User: How can a small protein grip a site where hydrophobic side chains and exposed backbone lie among positively charged arginines? The target is a transglutaminase domain protein from Rhodobacterales.

Target sequence: MNGLAPEQRAAPAATNVLDIQHPEVRTAAEQALEDGAEDDTAKAVAFNYAVRDGISYEVFGTGLPETDLKASSILKARRGFCLHKAILFAALCRSQGIPCRMAAARVRNHISSPNLTKLAGGDVFLHWFNQVWLQGRWIKAAPVFNRLLCRIYRIPPLEFDGTGDAFVQGHAAGQEMQYLDAPVLFEAPQADQLVRHVASHHPLMVPASLRVPRERDTAAL

Starting minibinder: MDEYTEELLAEARDILQKNPDLLYGPDFDDEAREVINEANDEMARNDGEASKEMLRRVLRHFRKFSQ

Here is the predicted structure of the unmutated complex.
């Protein structure tokens, strides 16, 4: 414990979306671990698959208010996109004392649709994933696209064994998701912070009532 | 048998390509979501495999949007 860096010690903490003490979160963690995962690597692997395959990938049927971003709410709804899945993975890991943070980066070659592309404002998407502290280092995990979705689209599901990075989703015809920037890291994610980051890249995806407050608007003066 | 499963998946793929928002969600009703959750749960229990019957149930909901 005393040998951990400050960010590693802080990464187990709860936030207003990482509600790690909620009974839903604790029950989901226990269920994911029922096959006997005991060390942090085995637990993180179990959580990766619980999130990847237990939460259906949906963009339009999911919400951005704090109440919809809570890990407990995501478990109840059983649906979300990369943002929700990254929240849930971090909550499950932190519930077991495993340091885990959220990461966001711009990507090309994301699975999309004409309506999603319109809402995103183009073919560059803000993609959410995780960094998890295993074996003395940060390992990237992206438990985002369900096996069912991958089977339908004929893309390989992203596998994670806890020993190396697993965040580059394969695509049709040998293409893969392309990360354009170093990720922005969220050690203590709060709902308003996450929504502001989404709005800065995809303003059409965020209802006006949830966008960055206009504290310095000249009308307020 | 394996060919039949691949035919079901190919039909699902064709429907999604023509109606790409179907799996992104705004027009799913609660019944469709329940079937998708059951399919995900079955695949988790069966090493990533879903039964033909489960895939037909999924397709029945997708077909609502191919009209």

Reply: It has to cover the greasy patches while giving polar groups suitable partners. Every structure and binding effect here is computed, not measured.

User: In Pro20Val + Asn37Ala, the helix 2 proline starts against target Ser113 and Pro114, while the helix 3 asparagine hydrogen-bonds to target Ser56 and touches Arg78. Which binds more tightly, variant or starting design?

Reply: Neither; they are predicted to be equivalent, so the starting design stays. Val20 meets target Phe60 instead, and Ala37 only grazes target Arg78. New contacts may offset the lost ones.

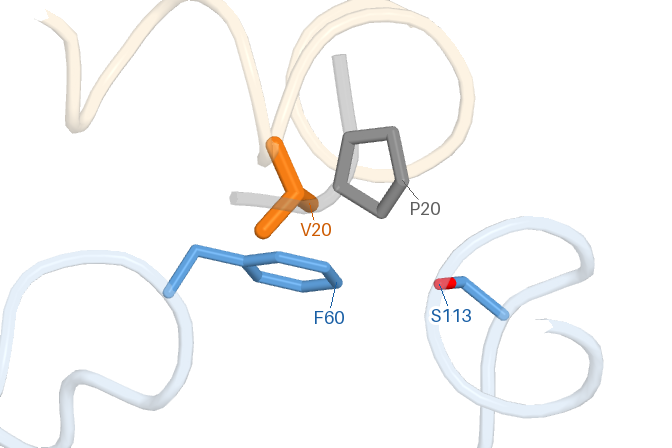
Pro20Val near target Phe60 and Ser113, with the old binder laid onto the new pose (old side chain gray, new orange, target blue). Only one of the repeated predictions is pictured each time, with dashes for its possible hydrogen bonds; only those that persist from model to model count as bonds in the text.

User: Asp41 in helix 3 forms a salt bridge with target Arg78. What is expected of Asp41Glu?

Reply: Binding is likely impaired. Glu41 keeps the bridge, but binder Asn37 and Asn40 lose their hydrogen bonds to target Ser56. The longer side chain may shift the helix.

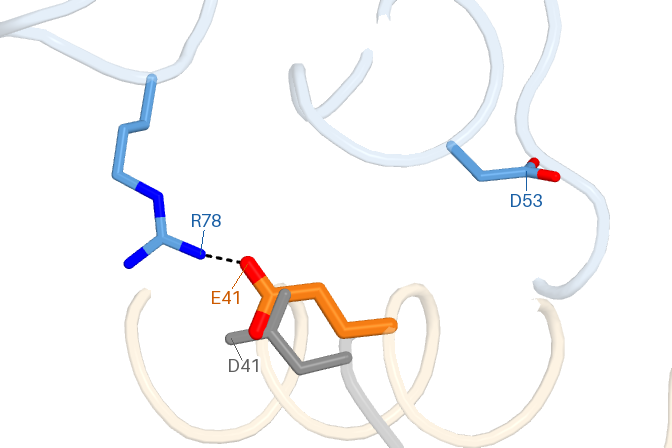
Asp41Glu with target Asp53 and Arg78.

User: Arg13 in helix 1 touches target Ile152 and Arg154 and hydrogen-bonds to the Ile152 backbone. Would Arg13His be preferred?

Reply: Yes, it is predicted to bind better and becomes the best design so far. His13 keeps the hydrogen bond and the Arg154 contact, and binder Asn40 gains a bond to target Asn146. Mostly neutral histidine probably eases repulsion from Arg154 while still satisfying the backbone.

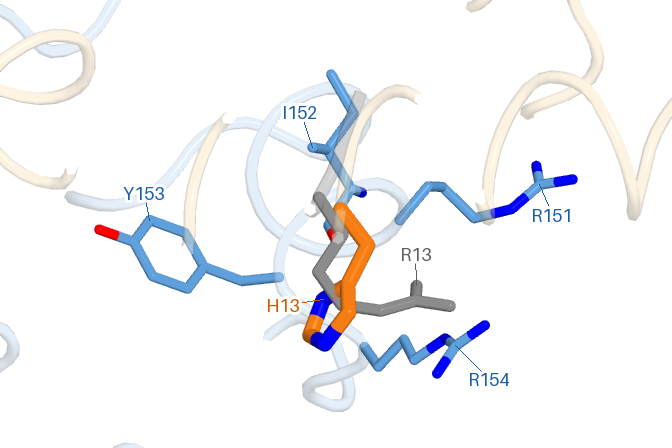
Arg13His with target Arg151, Ile152, Tyr153 and Arg154.

User: Leu9 in helix 1 rests on target Arg151. Tyr24 in helix 2 contacts target Tyr57, Val59, Phe60, Ser112, Ser113 and Leu116, and hydrogen-bonds to the backbone of Val59, Phe60, Ile111 and Ser112. Would you expect Leu9Phe + Tyr24Ile to help?

Reply: Yes, the pair is predicted to help, and both are carried forward. Phe9 reaches target Ile152 as well as Arg151. Ile24 nestles against target Val59, Phe60 and Leu116, keeping the backbone bonds to the first two. Hydrophobic fit may improve, though neither mutation can be credited alone.

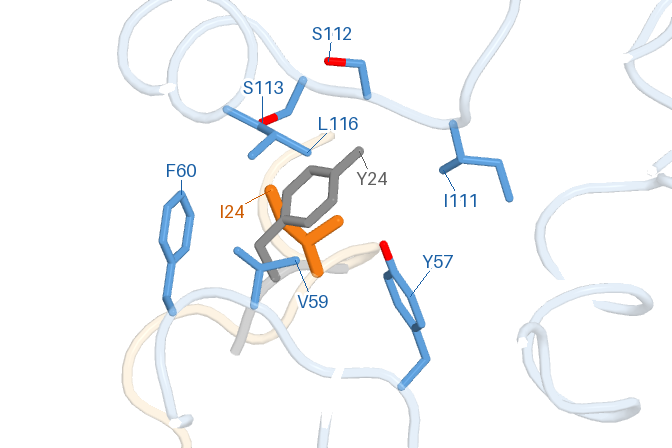
Tyr24Ile with target Tyr57, Val59, Phe60, Ile111, Ser112, Ser113 and Leu116.

User: Gln17 in helix 1 makes no lasting target contact. Which binds more tightly, Gln17Val or the best design so far?

Reply: They look equivalent in the predictions, so Gln17 stays. Valine finds no stable partner either, which probably explains the tie.

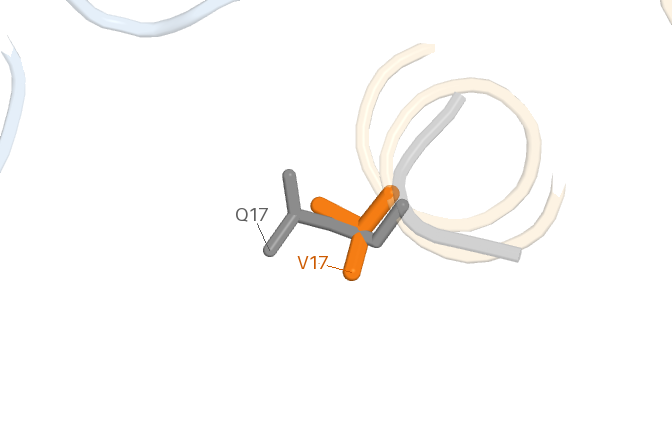
Gln17Val, with no target residue near enough to draw.

User: Leu16 in helix 1 lies against target Ile152 and Tyr153. What is the expected outcome of Leu16Phe?

Reply: Likely comparable binding, so leucine stays. Phe16 keeps the Ile152 contact but loses Tyr153; the ring seems to add nothing.

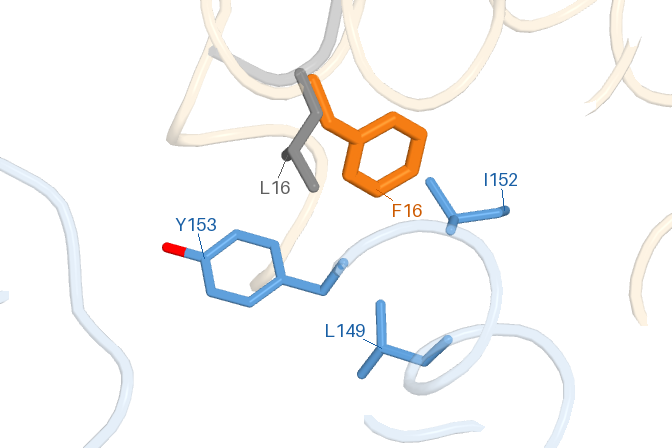
Leu16Phe with target Leu149, Ile152 and Tyr153.

User: Leu23 in helix 2 sits among target Ile111, Leu149 and Tyr153. Would Leu23Met be preferred?

Reply: No, neither is predicted to bind better. Met23 loses Ile111 but still covers the other two, apparently enough to match leucine, which is retained.

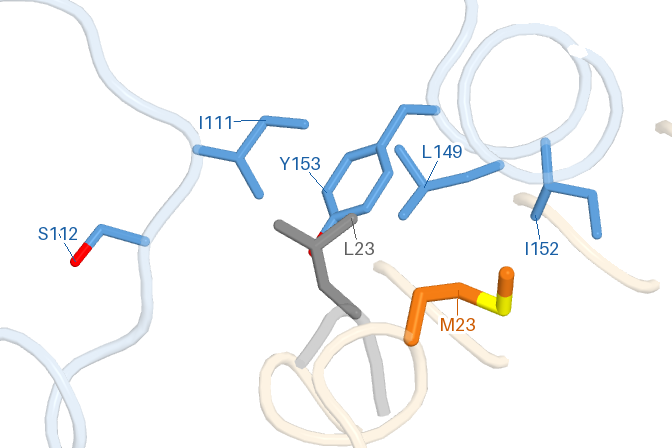
Leu23Met with target Ile111, Leu149, Ile152 and Tyr153.

User: Phe28, in a binder loop, just brushes target Glu58. Should Phe28Leu help?

Reply: No, modelled engagement seems unaffected, so it is set aside. Leu28 meets Glu58 more fully, while binder Leu23 swaps target Ile111 for Ile152 and binder Ile24 loses some packing. These changes may cancel.

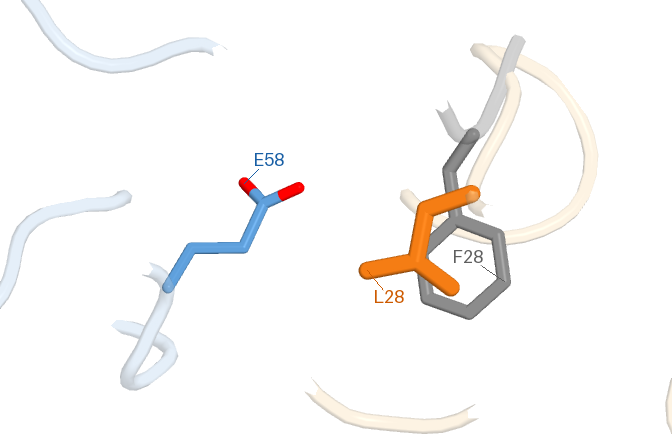
Phe28Leu with target Glu58.

User: Binder Phe9 covers target Arg151 and Ile152. Does Phe9Tyr or the best design so far bind more tightly?

Reply: Neither, by prediction, so Phe9 remains. Tyr9 touches the same residues, suggesting that the hydroxyl contributes little.

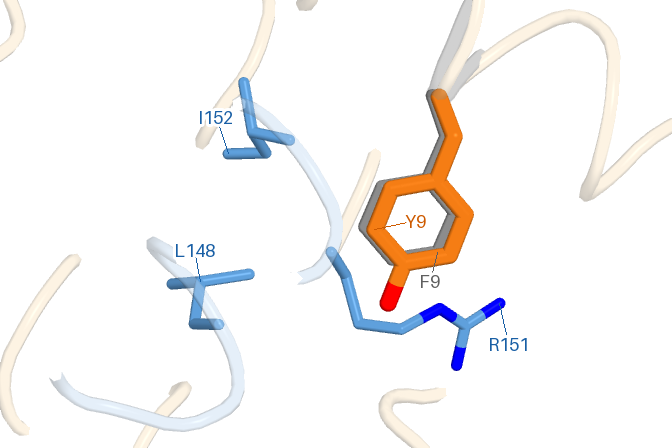
Phe9Tyr with target Leu148, Arg151 and Ile152.

User: Binder Pro20 leans on target Ser113 and Pro114. What is expected of Pro20Met?

Reply: Predicted binding is greatly impaired. Met20 only skims target Ser113 and Tyr153, and binder Leu23 loses target Ile111 and Tyr153. Since valine is tolerated in its paired trial, the position may need compactness more than proline itself.

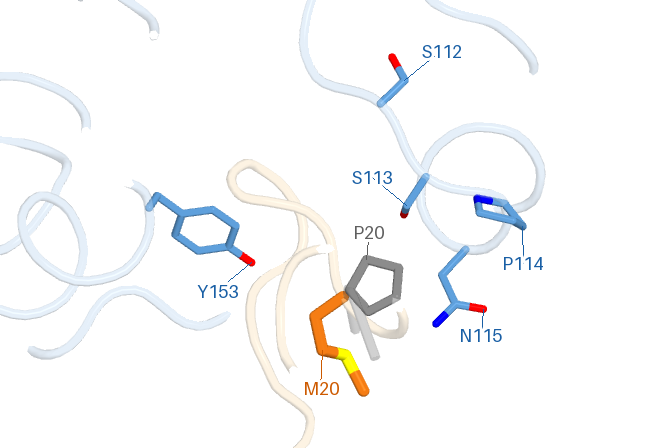
Pro20Met with target Ser113, Pro114, Asn115 and Tyr153.

User: Loop residue Pro26 grazes target Phe60, and Val58 in helix 4 has no consistent target contact. Would Pro26Glu + Val58Ala be preferred?

Reply: No, the best design so far is predicted to bind better. Glu26 lies against Phe60 and hydrogen-bonds to target Asn115, gains that do not explain the result. Either mutation might unsettle the binder's own fold.

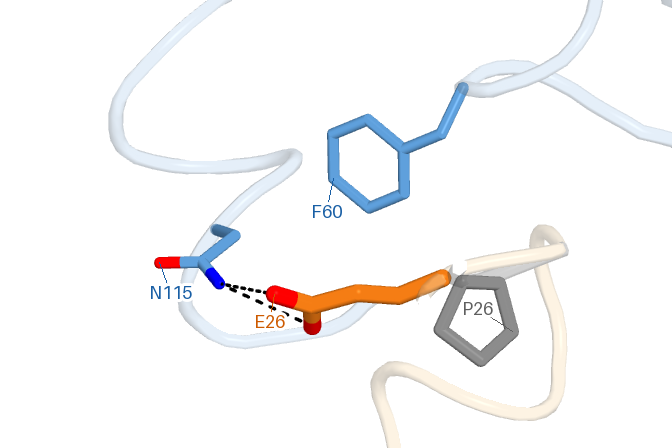
Pro26Glu with target Phe60 and Asn115.

User: Binder His13 hydrogen-bonds to the target's Ile152 backbone and touches Arg154. Would you expect His13Glu to help?

Reply: No, it is expected to hinder engagement. Glu13 forms a salt bridge with Arg154 but gives up the backbone bond, and binder Leu23 loses target Tyr153. That bond, which arginine and histidine both make, may matter more than charge pairing.

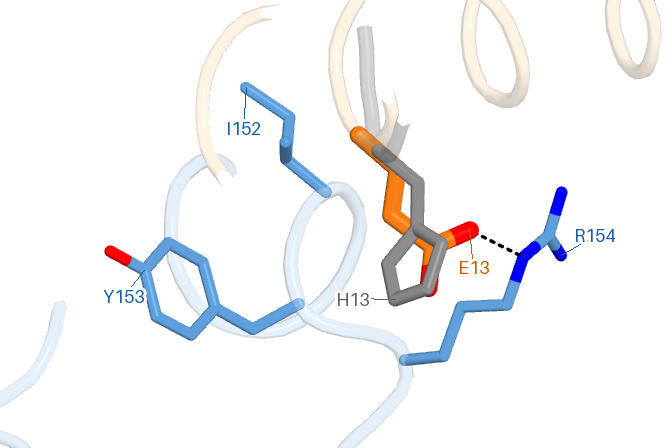
His13Glu with target Ile152, Tyr153 and Arg154.

User: Binder Pro20 meets target Ser113 and Pro114, and Asn40 in helix 3 now touches target Leu148. Which binds more tightly, Pro20His + Asn40Lys or the best design so far?

Reply: The best design so far, by a large predicted margin. The variant cannot be placed reliably, so its contacts are unknown. His20 may be too bulky, or Lys40 repelled by target arginines; this trial cannot separate them.

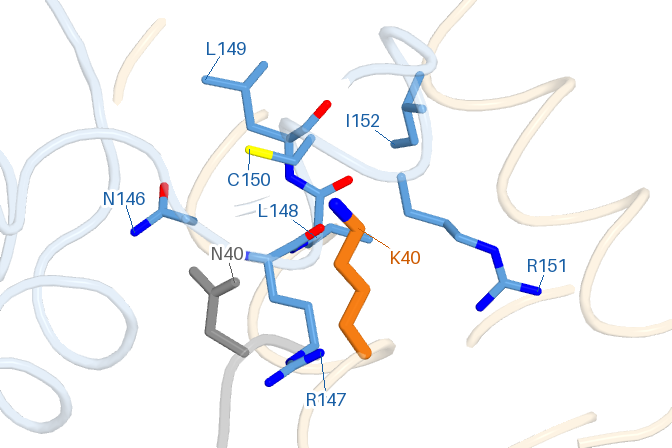
Asn40Lys, with the variant laid onto the earlier design's pose, near target Asn146, Arg147, Leu148 and Arg151.

User: Binder His13 engages target Ile152 and Arg154, while binder Ile24 contacts target Val59, Phe60 and Leu116. What is expected of His13Arg + Ile24Tyr?

Reply: Binding is likely impaired. Arg13 again puts positive charge beside Arg154, and Tyr24 spreads more widely but lacks the backbone bond to Val59. Either could contribute; Phe9 alone apparently cannot supply the whole gain over the start.

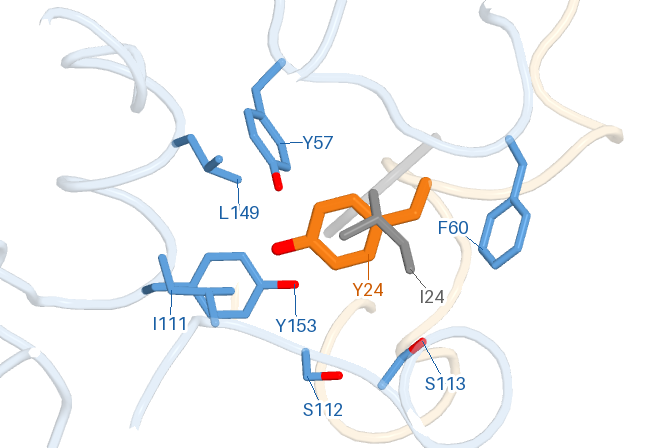
Ile24Tyr with target Tyr57, Phe60, Ile111, Ser112 and Ser113.

User: Ala39 in helix 3 scarcely reaches target Leu148. Would Ala39Arg be preferred?

Reply: No, the best design so far is predicted to bind far better. Arg39 makes fuller contact with Leu148, so packing does not explain it. Positive charge near target Arg147 and Arg151 is a possible cause.

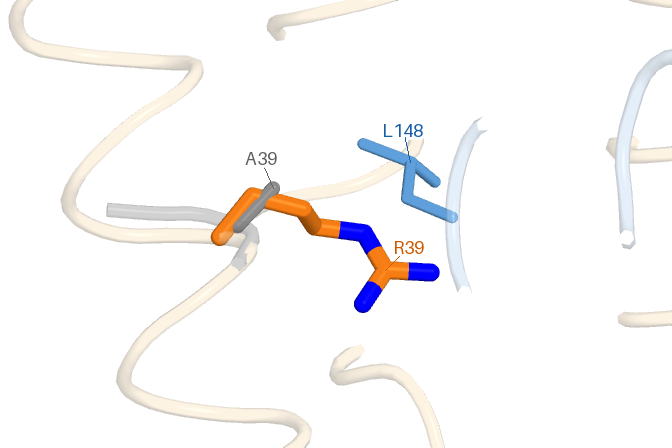
Ala39Arg with target Leu148.

User: Binder Pro26 and Ala39 lightly touch target Phe60 and Leu148, respectively. Should Pro26Ile + Ala39Met help?

Reply: No, computed engagement seems unaffected, and neither is kept. Ile26 contacts target Phe60 and Asn115, and Met39 settles against Leu148. Tolerance of methionine suggests that arginine's problem here is charge more than size.

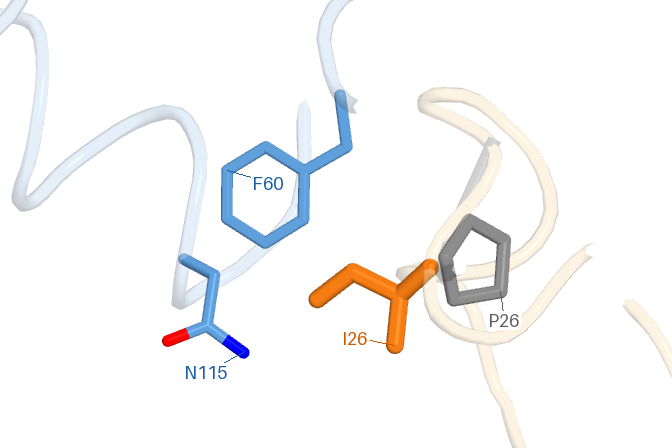
Pro26Ile with target Phe60 and Asn115.

User: Which design is best overall?

Reply: Leu9Phe + Arg13His + Tyr24Ile, which has a confidently modelled interface and is predicted to bind far better than the start: MDEYTEELFAEAHDILQKNPDLLIGPDFDDEAREVINEANDEMARNDGEASKEMLRRVLRHFRKFSQ

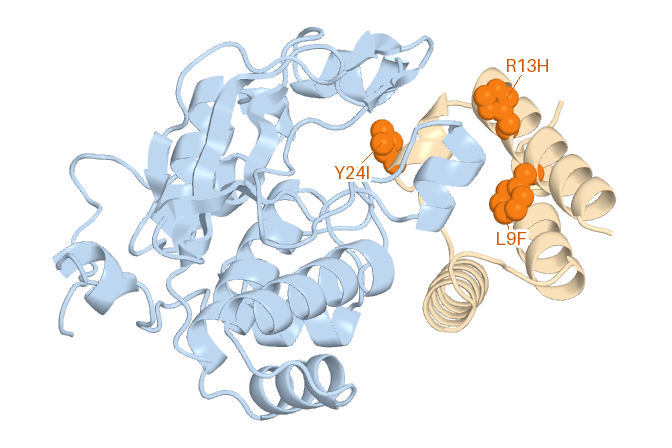
The final complex, target pale blue and binder pale orange, with side chains that differ from the start as orange spheres.

User: What does this target want from a binder?

Reply: The predictions favor hydrophobic cover around target Ile152 and Tyr153, from binder Ala12, Leu16, Leu23, Phe62 and an aromatic ring at position 9. At position 13 they favor a mostly neutral hydrogen-bond donor, and at 20 a compact residue. Binder Ile24, adopted together with Phe9, pairs its backbone with target Val59 and Phe60, while binder Met43 covers target Arg147 and Leu148.

Around these, binder Asp21 hydrogen-bonds to target Ser113 and Asn115. Salt bridges join binder Glu6 and Glu49 to target Arg151, binder Arg33 to target Glu58, and binder Asp41 to target Arg78, where the shorter acid is preferred.

The predictions argue against bulk at binder position 20, arginine at 13 or 39, and trading the backbone hydrogen bond at 13 for a salt bridge. Extra contact alone does not reliably improve predicted binding.